# Mutating a nanobody against a glutamyl-tRNA amidotransferase

The binder covered a mostly helical surface of glutamyl-tRNA amidotransferase from *Burkholderia ubonensis*, where arginines and lysines lay among nonpolar side chains. All complexes were modeled, and all binding outcomes were predicted from them rather than measured.

Target sequence, possibly a single domain: MTTLIERIRQDALAARKARETEKGTFLITLLAEAAKVGKDDGNRESTDAEVTAVIKKFIKNTDETLRALGDKAPESRARLEAELAILQAYLPRQATEDEVRASVARYVAELLERNPKQMGVVMGKLNAEFDGNFDKGLASKLVKEALAG

Starting nanobody: QVQLQESGGGLVQPGGSLRLSCAASGRTSDSDEWGWFRQAPGKGREFVASIIYSVGLKDYTDSVKGRFTISRDNAKNTMYLQMNNLKPEDTATYYCARGELPPFDFRDPGEAHWGQGTQVTVSS

Predicted complex (target, then binder):
């Protein structure tokens, strides 16, 4: 089973072999931060969860920089957008708010009665449908509202 | 001038193994890219393998993949190349090299620090 950090390593090598220097350099920078987490905590390999957290931090910082740039520096904007796309590809696609709303409505409509204990049943169905890739806080709020009525 | 000292070369029969060492004098970084090149008589210098220790990135030329393993002992400031199942076409002078900052482009090694070379001869 290939770990997330090993996938990133393989992608960095592929970029270098394809002479995609900017992508290769970016991925090595990402690897340095991702590997540091486990290295600083007992000189171990970083876990997929830890690497995911680093990727999300890079996404947040990139989004903030893009907002600060606005329409300025079109070359820098294009580079940051490409880097954002690379980062997002390592994360599972999150269900949209609209997708979660639709599924909540469908699963609640399938219930014979609205009972607060059925929160777990609906949340379990959402988890099975989206493979855990949804905003659980949003989903929980939507289910609670639907069960109340 | 950074000094790199290769060792571990020699004469070996086909199918044999050698372990090359590259010791650096002076300061190095875990983030440096280190590598091995080789040069056979009458040929240009060819990339063999590279490592960036801090990120666990290793690369190999296709002809040695699966037979050669690059590694680094950070405590000893030493890089190794374990060469197994050696073939006559592996005969060459082997050089270690260090780029000061990754990514180092081994295809254009103008800023690389080079060692003196160690001879590997594979002969039946």
């Amino acid at each position: 089973m290939t770990t997330l950090i090993e996938r990133i390593r393989q992608d960095a090598l592929a970029a270098r072999k394809a002479r995609e220097t900017e992508k290769g350099t970016f991925l090595i920078t990402l690897l340095a931060e991702a590997a540091k987490v486990g290295k600083d905590d007992g000189n171990r390999e970083s876990t997929d969860a830890e690497v995911t957290a680093v990727i999300k931090k890079f996404i947040k910082n990139t989004d903030e920089t893009l907002r600060a740039l606005g329409d300025k520096a079109p070359e820098s904007r294009a580079r940051l957008e490409a880097e954002l796309a690379i980062l997002q590809a390592y994360l599972p696609r999150q269900a949209t708010e609209d997708e979660v709303r639709a599924s909540v409505a469908r699963y609640v409509a399938e219930l014979l009665e609205r009972n607060p204990k059925q929160m777990g049943v609906v949340m379990g169905k959402l988890n099975a449908e989206f493979d855990g890739n949804f905003d659980k806080g949003l989903a929980s709020k939507l289910v609670k509202e639907a069960l109340a009525g | 001038q950074v000094q790199l000292q290769e060792s571990g070369g020699g004469l070996v029969q086909p199918g044999g193994s050698l372990r090359l060492s590259c010791a650096a004098s002076g300061r190095t970084s875990d983030s440096d890219e280190w590598g091995w090149f080789r040069q056979a008589p009458g040929k240009g210098r060819e990339f063999v393998a590279s490592i960036i220790y801090s990120v666990g990135l290793k690369d190999y030329t296709d002809s040695v993949k699966g037979r050669f393993t690059i590694s680094r002992d950070n405590a000893k400031n030493t890089m190794y190349l374990q060469m197994n199942n050696l073939k006559p076409e592996d005969t060459a002078t082997y050089y270690c090299a260090r780029g000061e900052l990754p990514p180092f482009d081994f295809r254009d090694p103008g800023e690389a620090h080079w060692g003196q070379g160690t001879q590997v001869t594979v002969s039946s």

Nanobody residues are numbered sequentially, not by an antibody scheme. Each mutant was made from the incumbent, the best design up to that point, and compared with it. All mutations were in the binder.

## 1. Ile52Thr/Lys58Phe/Pro103Val/Arg107Phe

In CDR2, Ile52 rested on target Ile28 and Lys58 grazed target Leu13. In CDR3, Pro103 lay against target Thr25, while Arg107 brushed target Arg16 and Arg19. Predicted affinity fell far below the incumbent's. No reliable complex emerged, so the loss could not be traced to any one mutation.

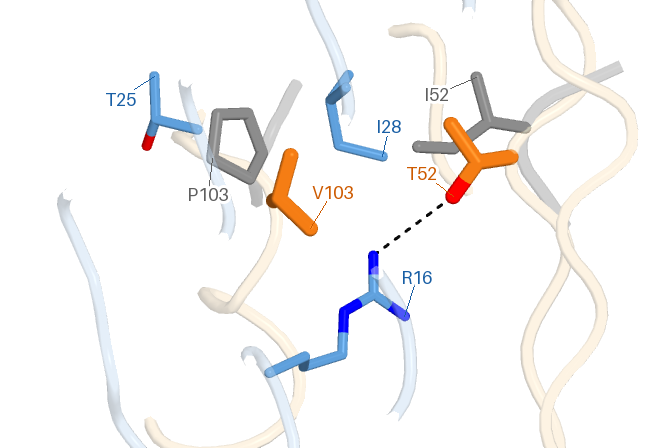
Pro103Val and Ile52Thr near target Arg16, Thr25 and Ile28, with old side chains gray, new ones orange and target residues blue. Each close-up shows one of several predicted models, with close polar atoms joined by dashes; the text goes by what most predictions agree on, which may be fewer bonds.

## 2. Glu33Gln/Leu57Tyr/Pro103Lys/Arg107Gln

Glu33 in CDR1 formed a salt bridge with target Arg16, and Leu57 in CDR2 packed against target Arg9, Leu13 and Ile28. Pro103 and Arg107 sat as before. Computationally, this mutant bound very unfavorably compared with the incumbent, and its placement was uncertain. Neutralizing Glu33 or enlarging Leu57 might have been responsible, but neither was isolated.

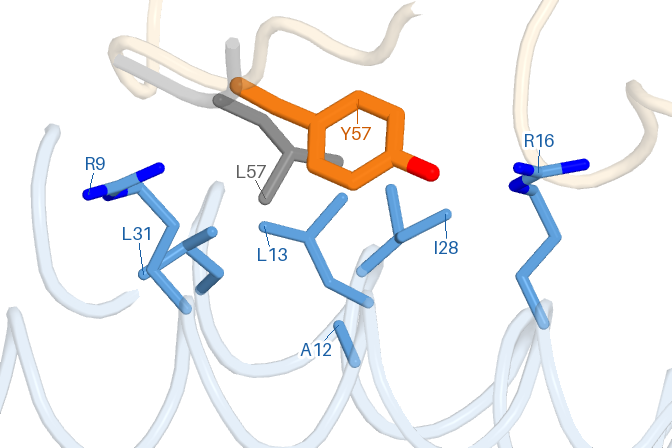
Leu57Tyr among target Arg9, Leu13, Arg16 and Ile28.

## 3. Ser54Phe/Val55Ile

In CDR2, Ser54 scarcely reached target Ala35 and Lys39. Val55 contacted target Leu31 and Ala32, and its backbone hydrogen-bonded to target Arg9. Set against the incumbent, the mutant proved superior in predicted binding and replaced it.

Phe54 spread across target Ala32, Ala35, Lys36 and Lys39, while Ile55 kept the valine's contacts and added target Ile28. Alanines and the hydrocarbon stems of lysines offer a nonpolar surface, and covering it probably outweighed the loss of a salt bridge between binder Asp30 and target Lys39.

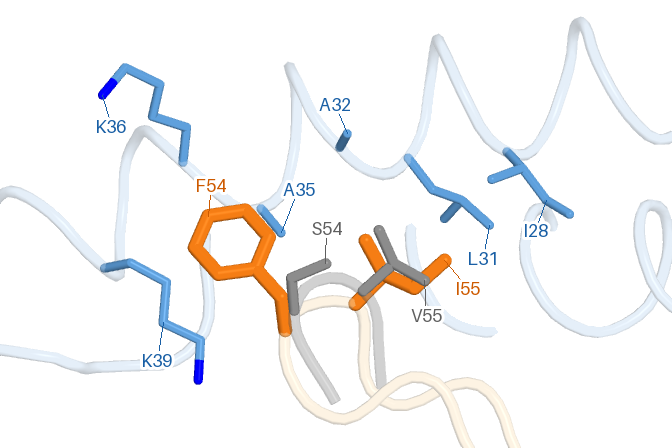
Val55Ile and Ser54Phe beside target Ile28, Leu31, Ala32, Ala35, Lys36 and Lys39.

## 4. Gly56Arg/Lys58Ile/Pro103Glu/Asp105Asn

The Gly56 backbone in CDR2 hydrogen-bonded to target Arg9. Lys58 and Pro103 only skimmed target Leu13 and Thr25, respectively, and Asp105 in CDR3 made a salt bridge with target Arg16. The predicted outcome was an improvement, and the mutant became the incumbent.

Arg56 formed a salt bridge with target Glu45, despite lying near the positive Arg9 and Lys39. Asn105 held target Arg16 through a hydrogen bond, Ile58 remained marginal, and Glu103 made no lasting contact. Elsewhere, binder Asp59 paired with target Lys17, and Leu57 left target Ile28. The new charge pairs may explain the gain, although no single mutation could be credited.

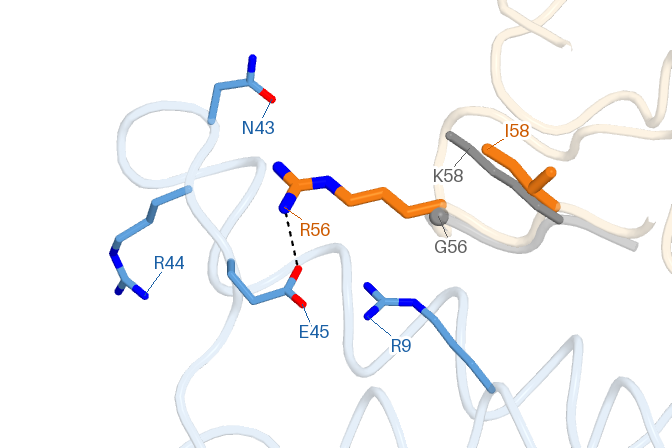
Gly56Arg and Lys58Ile with target Arg9, Asn43, Arg44 and Glu45.

## 5. Glu33Asp/Leu101Arg

Glu33 still paired with target Arg16, and Leu101 in CDR3 lightly touched target Ile28. Computed affinity decreased sharply relative to the incumbent, with no dependable binding orientation. A shorter acid might have missed Arg16, or the new arginine might have been ill suited to a nonpolar neighbor.

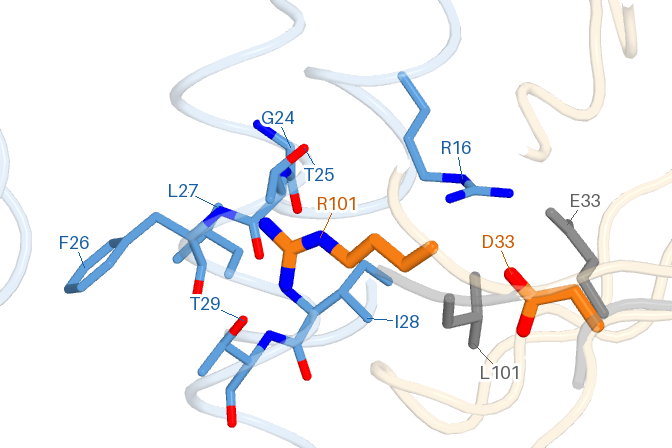
Leu101Arg and Glu33Asp laid onto the incumbent's pose, near target Arg16, Thr25 and Ile28.

## 6. Glu33Ala

This mutation removed the carboxylate that faced target Arg16. In the calculation, the mutant bound far less favorably than the incumbent and could not be placed with confidence. Because nothing else had changed, the salt bridge appeared to be an anchor of the interface.

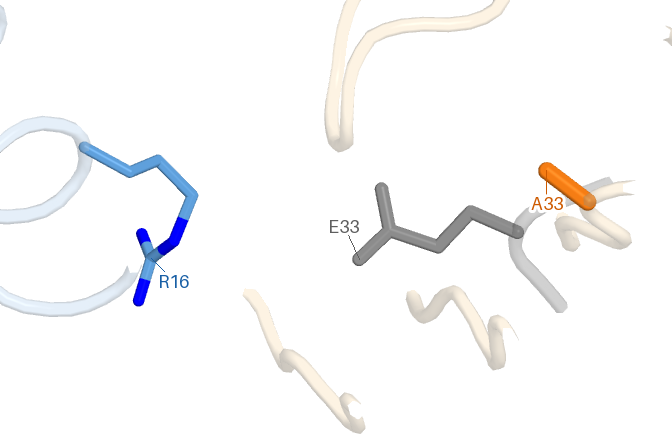
Glu33Ala beside target Arg16.

## 7. Glu33Asp

Here the partner of target Arg16 kept its charge but lost a methylene group. Its predicted binding was greatly inferior to the incumbent's, again without a credible complex. Charge alone was evidently insufficient, probably because the salt bridge needed the reach of glutamate. This mutation could by itself have accounted for mutant 5.

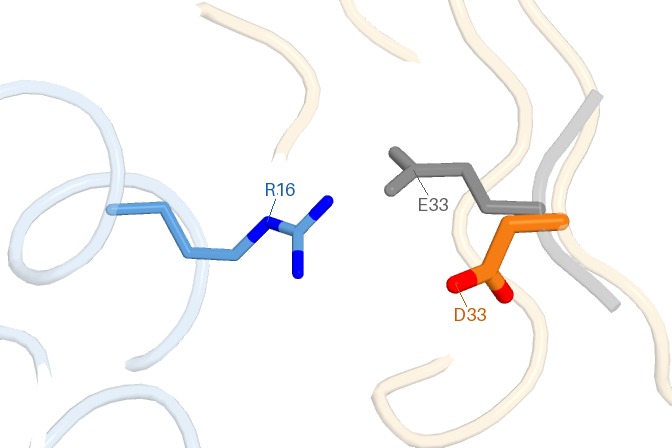
Glu33Asp laid onto the incumbent's pose, beside target Arg16.

## 8. Leu57Pro

Leu57 lay against target Arg9, close to Ile55 and Arg56 in CDR2. The modeled result was a steep decline in binding, and no trustworthy pose was found. Proline lacks an amide hydrogen and restricts the backbone, so it may have distorted CDR2 as well as removing the leucine's packing.

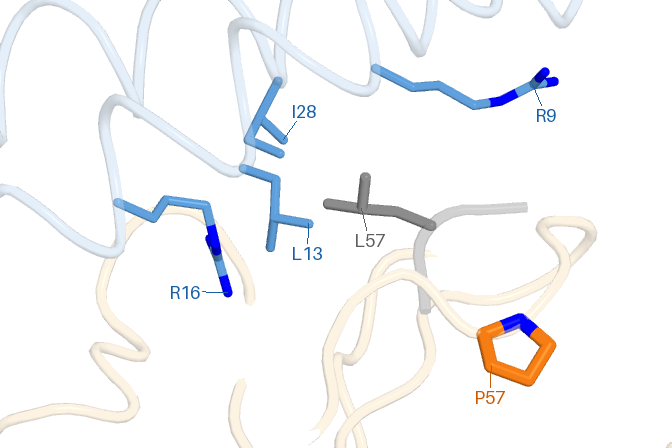
Leu57Pro laid onto the incumbent's pose, among target Arg9, Leu13, Arg16 and Ile28.

## 9. Glu33Asp/Ile52Val/Phe54Trp/Asn105Ala

Glu33 and Asn105 both engaged target Arg16, Ile52 grazed target Arg16 and Ile28, and Phe54 covered target Ala32, Lys36 and Lys39. Predicted affinity dropped far beneath the incumbent's, leaving no well-defined complex. Since Glu33Asp had done the same alone, the result said little about the other mutations.

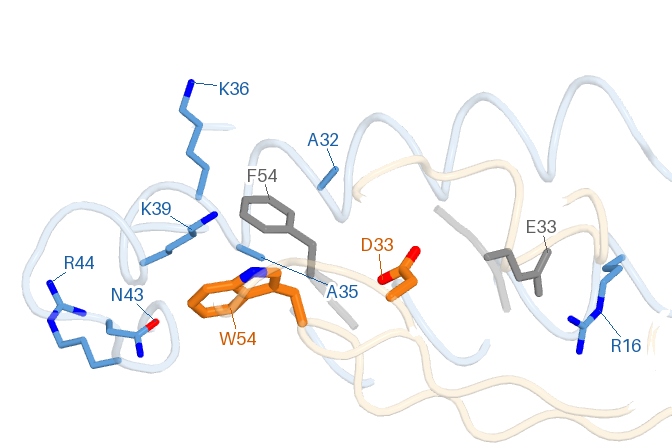
Phe54Trp and Glu33Asp with target Arg16, Ala32, Lys36 and Lys39.

## 10. Ile55Tyr/Phe104Tyr

Ile55 nestled against target Ile28, Leu31 and Ala32, with its backbone bonded to target Arg9. The backbone of Phe104 in CDR3 hydrogen-bonded to target Arg16. Computationally, the mutant compared very poorly with the incumbent, and its position was unresolved. Tyrosine may have been too bulky for a site that had accepted valine and isoleucine, although Phe104Tyr could also have contributed.

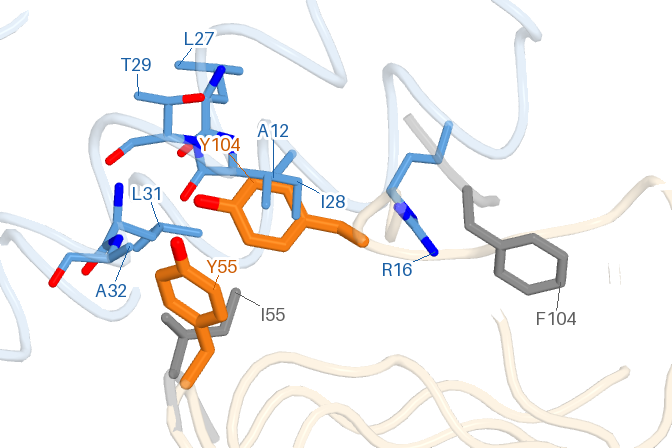
Ile55Tyr and Phe104Tyr laid onto the incumbent's pose, near target Arg16, Ile28, Leu31 and Ala32.

## 11. Phe54Leu/Leu101Ile

Phe54 lay over target Ala32, Lys36 and Lys39, and Leu101 just reached target Ile28. Predicted binding was about the same as that of the incumbent, which was retained.

Leu54 covered the same patch plus target Ala35, and Ile101 settled against target Ile28. Binder Arg56 packed against target Glu45, but the salt bridge from binder Asp59 to target Lys17 disappeared. Position 54 apparently did not require an aromatic ring.

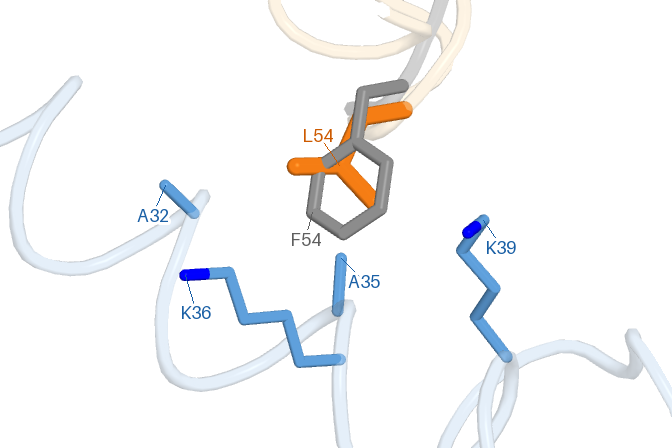
Phe54Leu against target Ala32, Ala35, Lys36 and Lys39.

## 12. Phe54Ile/Leu101Gly/Phe104Tyr/Arg107Glu

Phe54, Leu101 and Phe104 had the contacts just described, while Arg107 leaned on target Lys17 despite their like charges. The predicted outcome was a large decline.

Ile54 retained only target Lys39, Gly101 made no stable contact, and Tyr104 lost the backbone hydrogen bond to target Arg16. Glu107 touched target Lys17 without forming a salt bridge, and Leu57 regained target Ile28. Thinner packing and a looser hold on Arg16 plausibly combined to cause the loss.

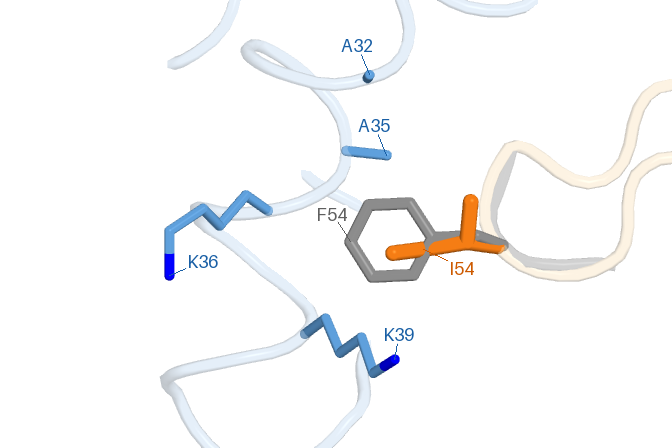
Phe54Ile beside target Ala32, Ala35, Lys36 and Lys39.

## 13. Tyr53Gln/Phe54Trp

In CDR2, Tyr53 brushed target Lys39, next to the patch covered by Phe54. Computed affinity decreased relative to the incumbent.

Gln53 made no persistent contact, and binder Asp59 lost its salt bridge to target Lys17. Trp54 kept the patch, and both it and Ile55 reached target Ala35. These contacts did not clearly explain the decline, since mutant 11 had lost the same bridge without a net cost.

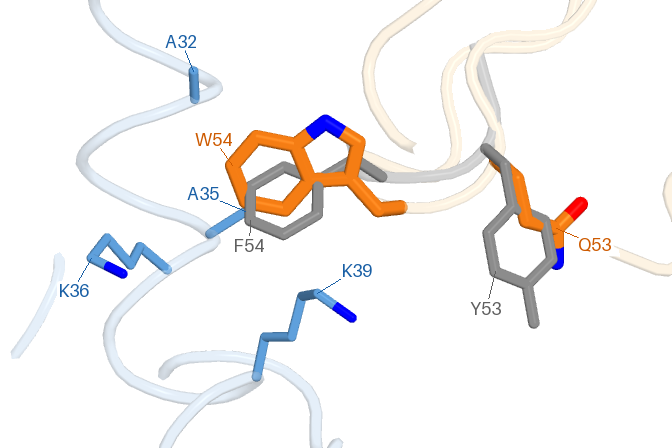
Phe54Trp and Tyr53Gln near target Ala32, Ala35, Lys36 and Lys39.

## 14. Trp34Met

Trp34 followed Glu33 in CDR1 and had no regular contact with the target. Computationally, the mutant bound favorably compared with the incumbent and took its place.

Met34 also stayed clear of the target. Binder Asp108 now lay against target Arg19, while Asn105 lost a hydrogen bond to target Arg16, though it had one to that residue's backbone. The contacts offered no clear explanation, but a smaller, more flexible side chain may have let the loops settle differently.

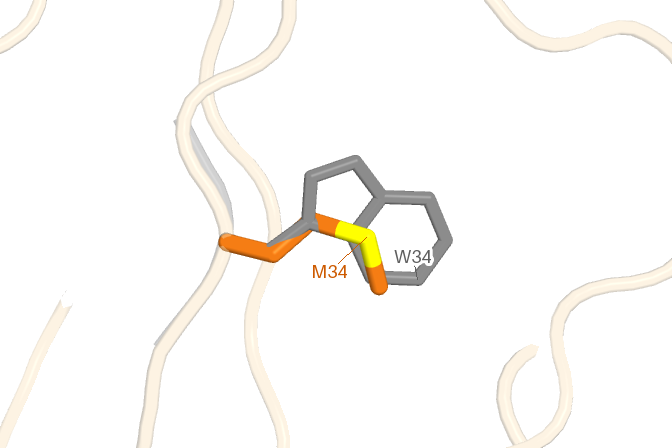
Trp34Met, with no target residue close enough to be drawn.

## 15. Glu33Asp/Phe54Asp/Leu57Val/Asn105Tyr

Glu33 and Asn105 held target Arg16, Phe54 covered target Ala32, Lys36 and Lys39, and Leu57 rested on target Arg9 and Leu13. The mutant's predicted binding was far inferior to the incumbent's, with no convincing pose. Glu33Asp was probably sufficient to cause this, so the effects of the other mutations remained unknown.

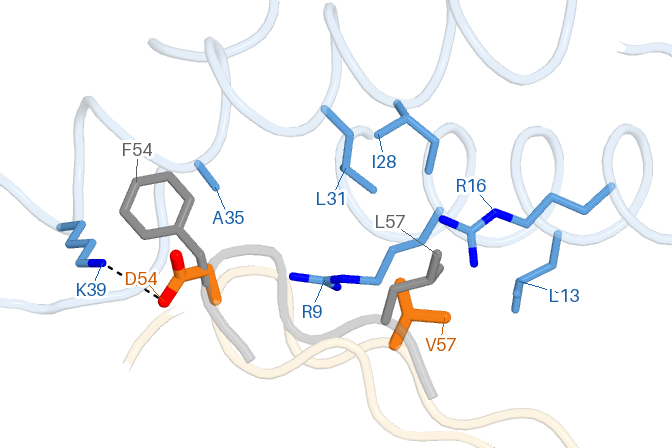
Phe54Asp and Leu57Val with target Arg9, Leu13, Ala35 and Lys39.

## The resulting design

The best design was mutant 14, which carried Trp34Met/Ser54Phe/Val55Ile/Gly56Arg/Lys58Ile/Pro103Glu/Asp105Asn. It was predicted to bind far better than the starting nanobody, with moderate confidence in the modeled interface.

Final sequence: QVQLQESGGGLVQPGGSLRLSCAASGRTSDSDEMGWFRQAPGKGREFVASIIYFIRLIDYTDSVKGRFTISRDNAKNTMYLQMNNLKPEDTATYYCARGELPEFNFRDPGEAHWGQGTQVTVSS

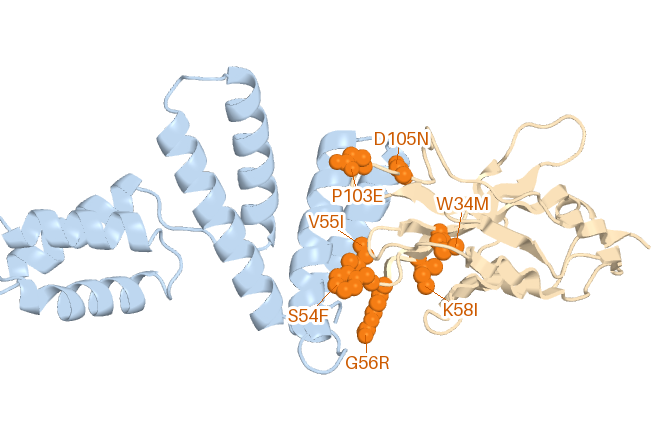
The final complex, with the target pale blue, the binder pale orange and side chains that differ from the start shown as orange spheres.

## What the predictions favored

The clearest preference was for glutamate at binder position 33, paired with target Arg16. The Phe104 backbone and Asn105 also hydrogen-bonded to that arginine.

In CDR2, the predictions favored phenylalanine or leucine at 54 over target Ala32, Lys36 and Lys39, isoleucine at 55 against target Leu31 and Ala32, and leucine at 57 against target Arg9 and Leu13. Arginine at 56 reached target Glu45, although its benefit was never isolated. In CDR3, the nonpolar Leu101 and Pro102 covered target Ile28. Outside the interface, methionine was preferred to tryptophan at 34.

The predictions argued most firmly against shortening or removing the acid at 33 and against proline at 57. Tyrosine at 55 or 104, isoleucine or tryptophan at 54, and glycine at 101 appeared only in poorer mutants, but always with other mutations, so the case against them was weaker.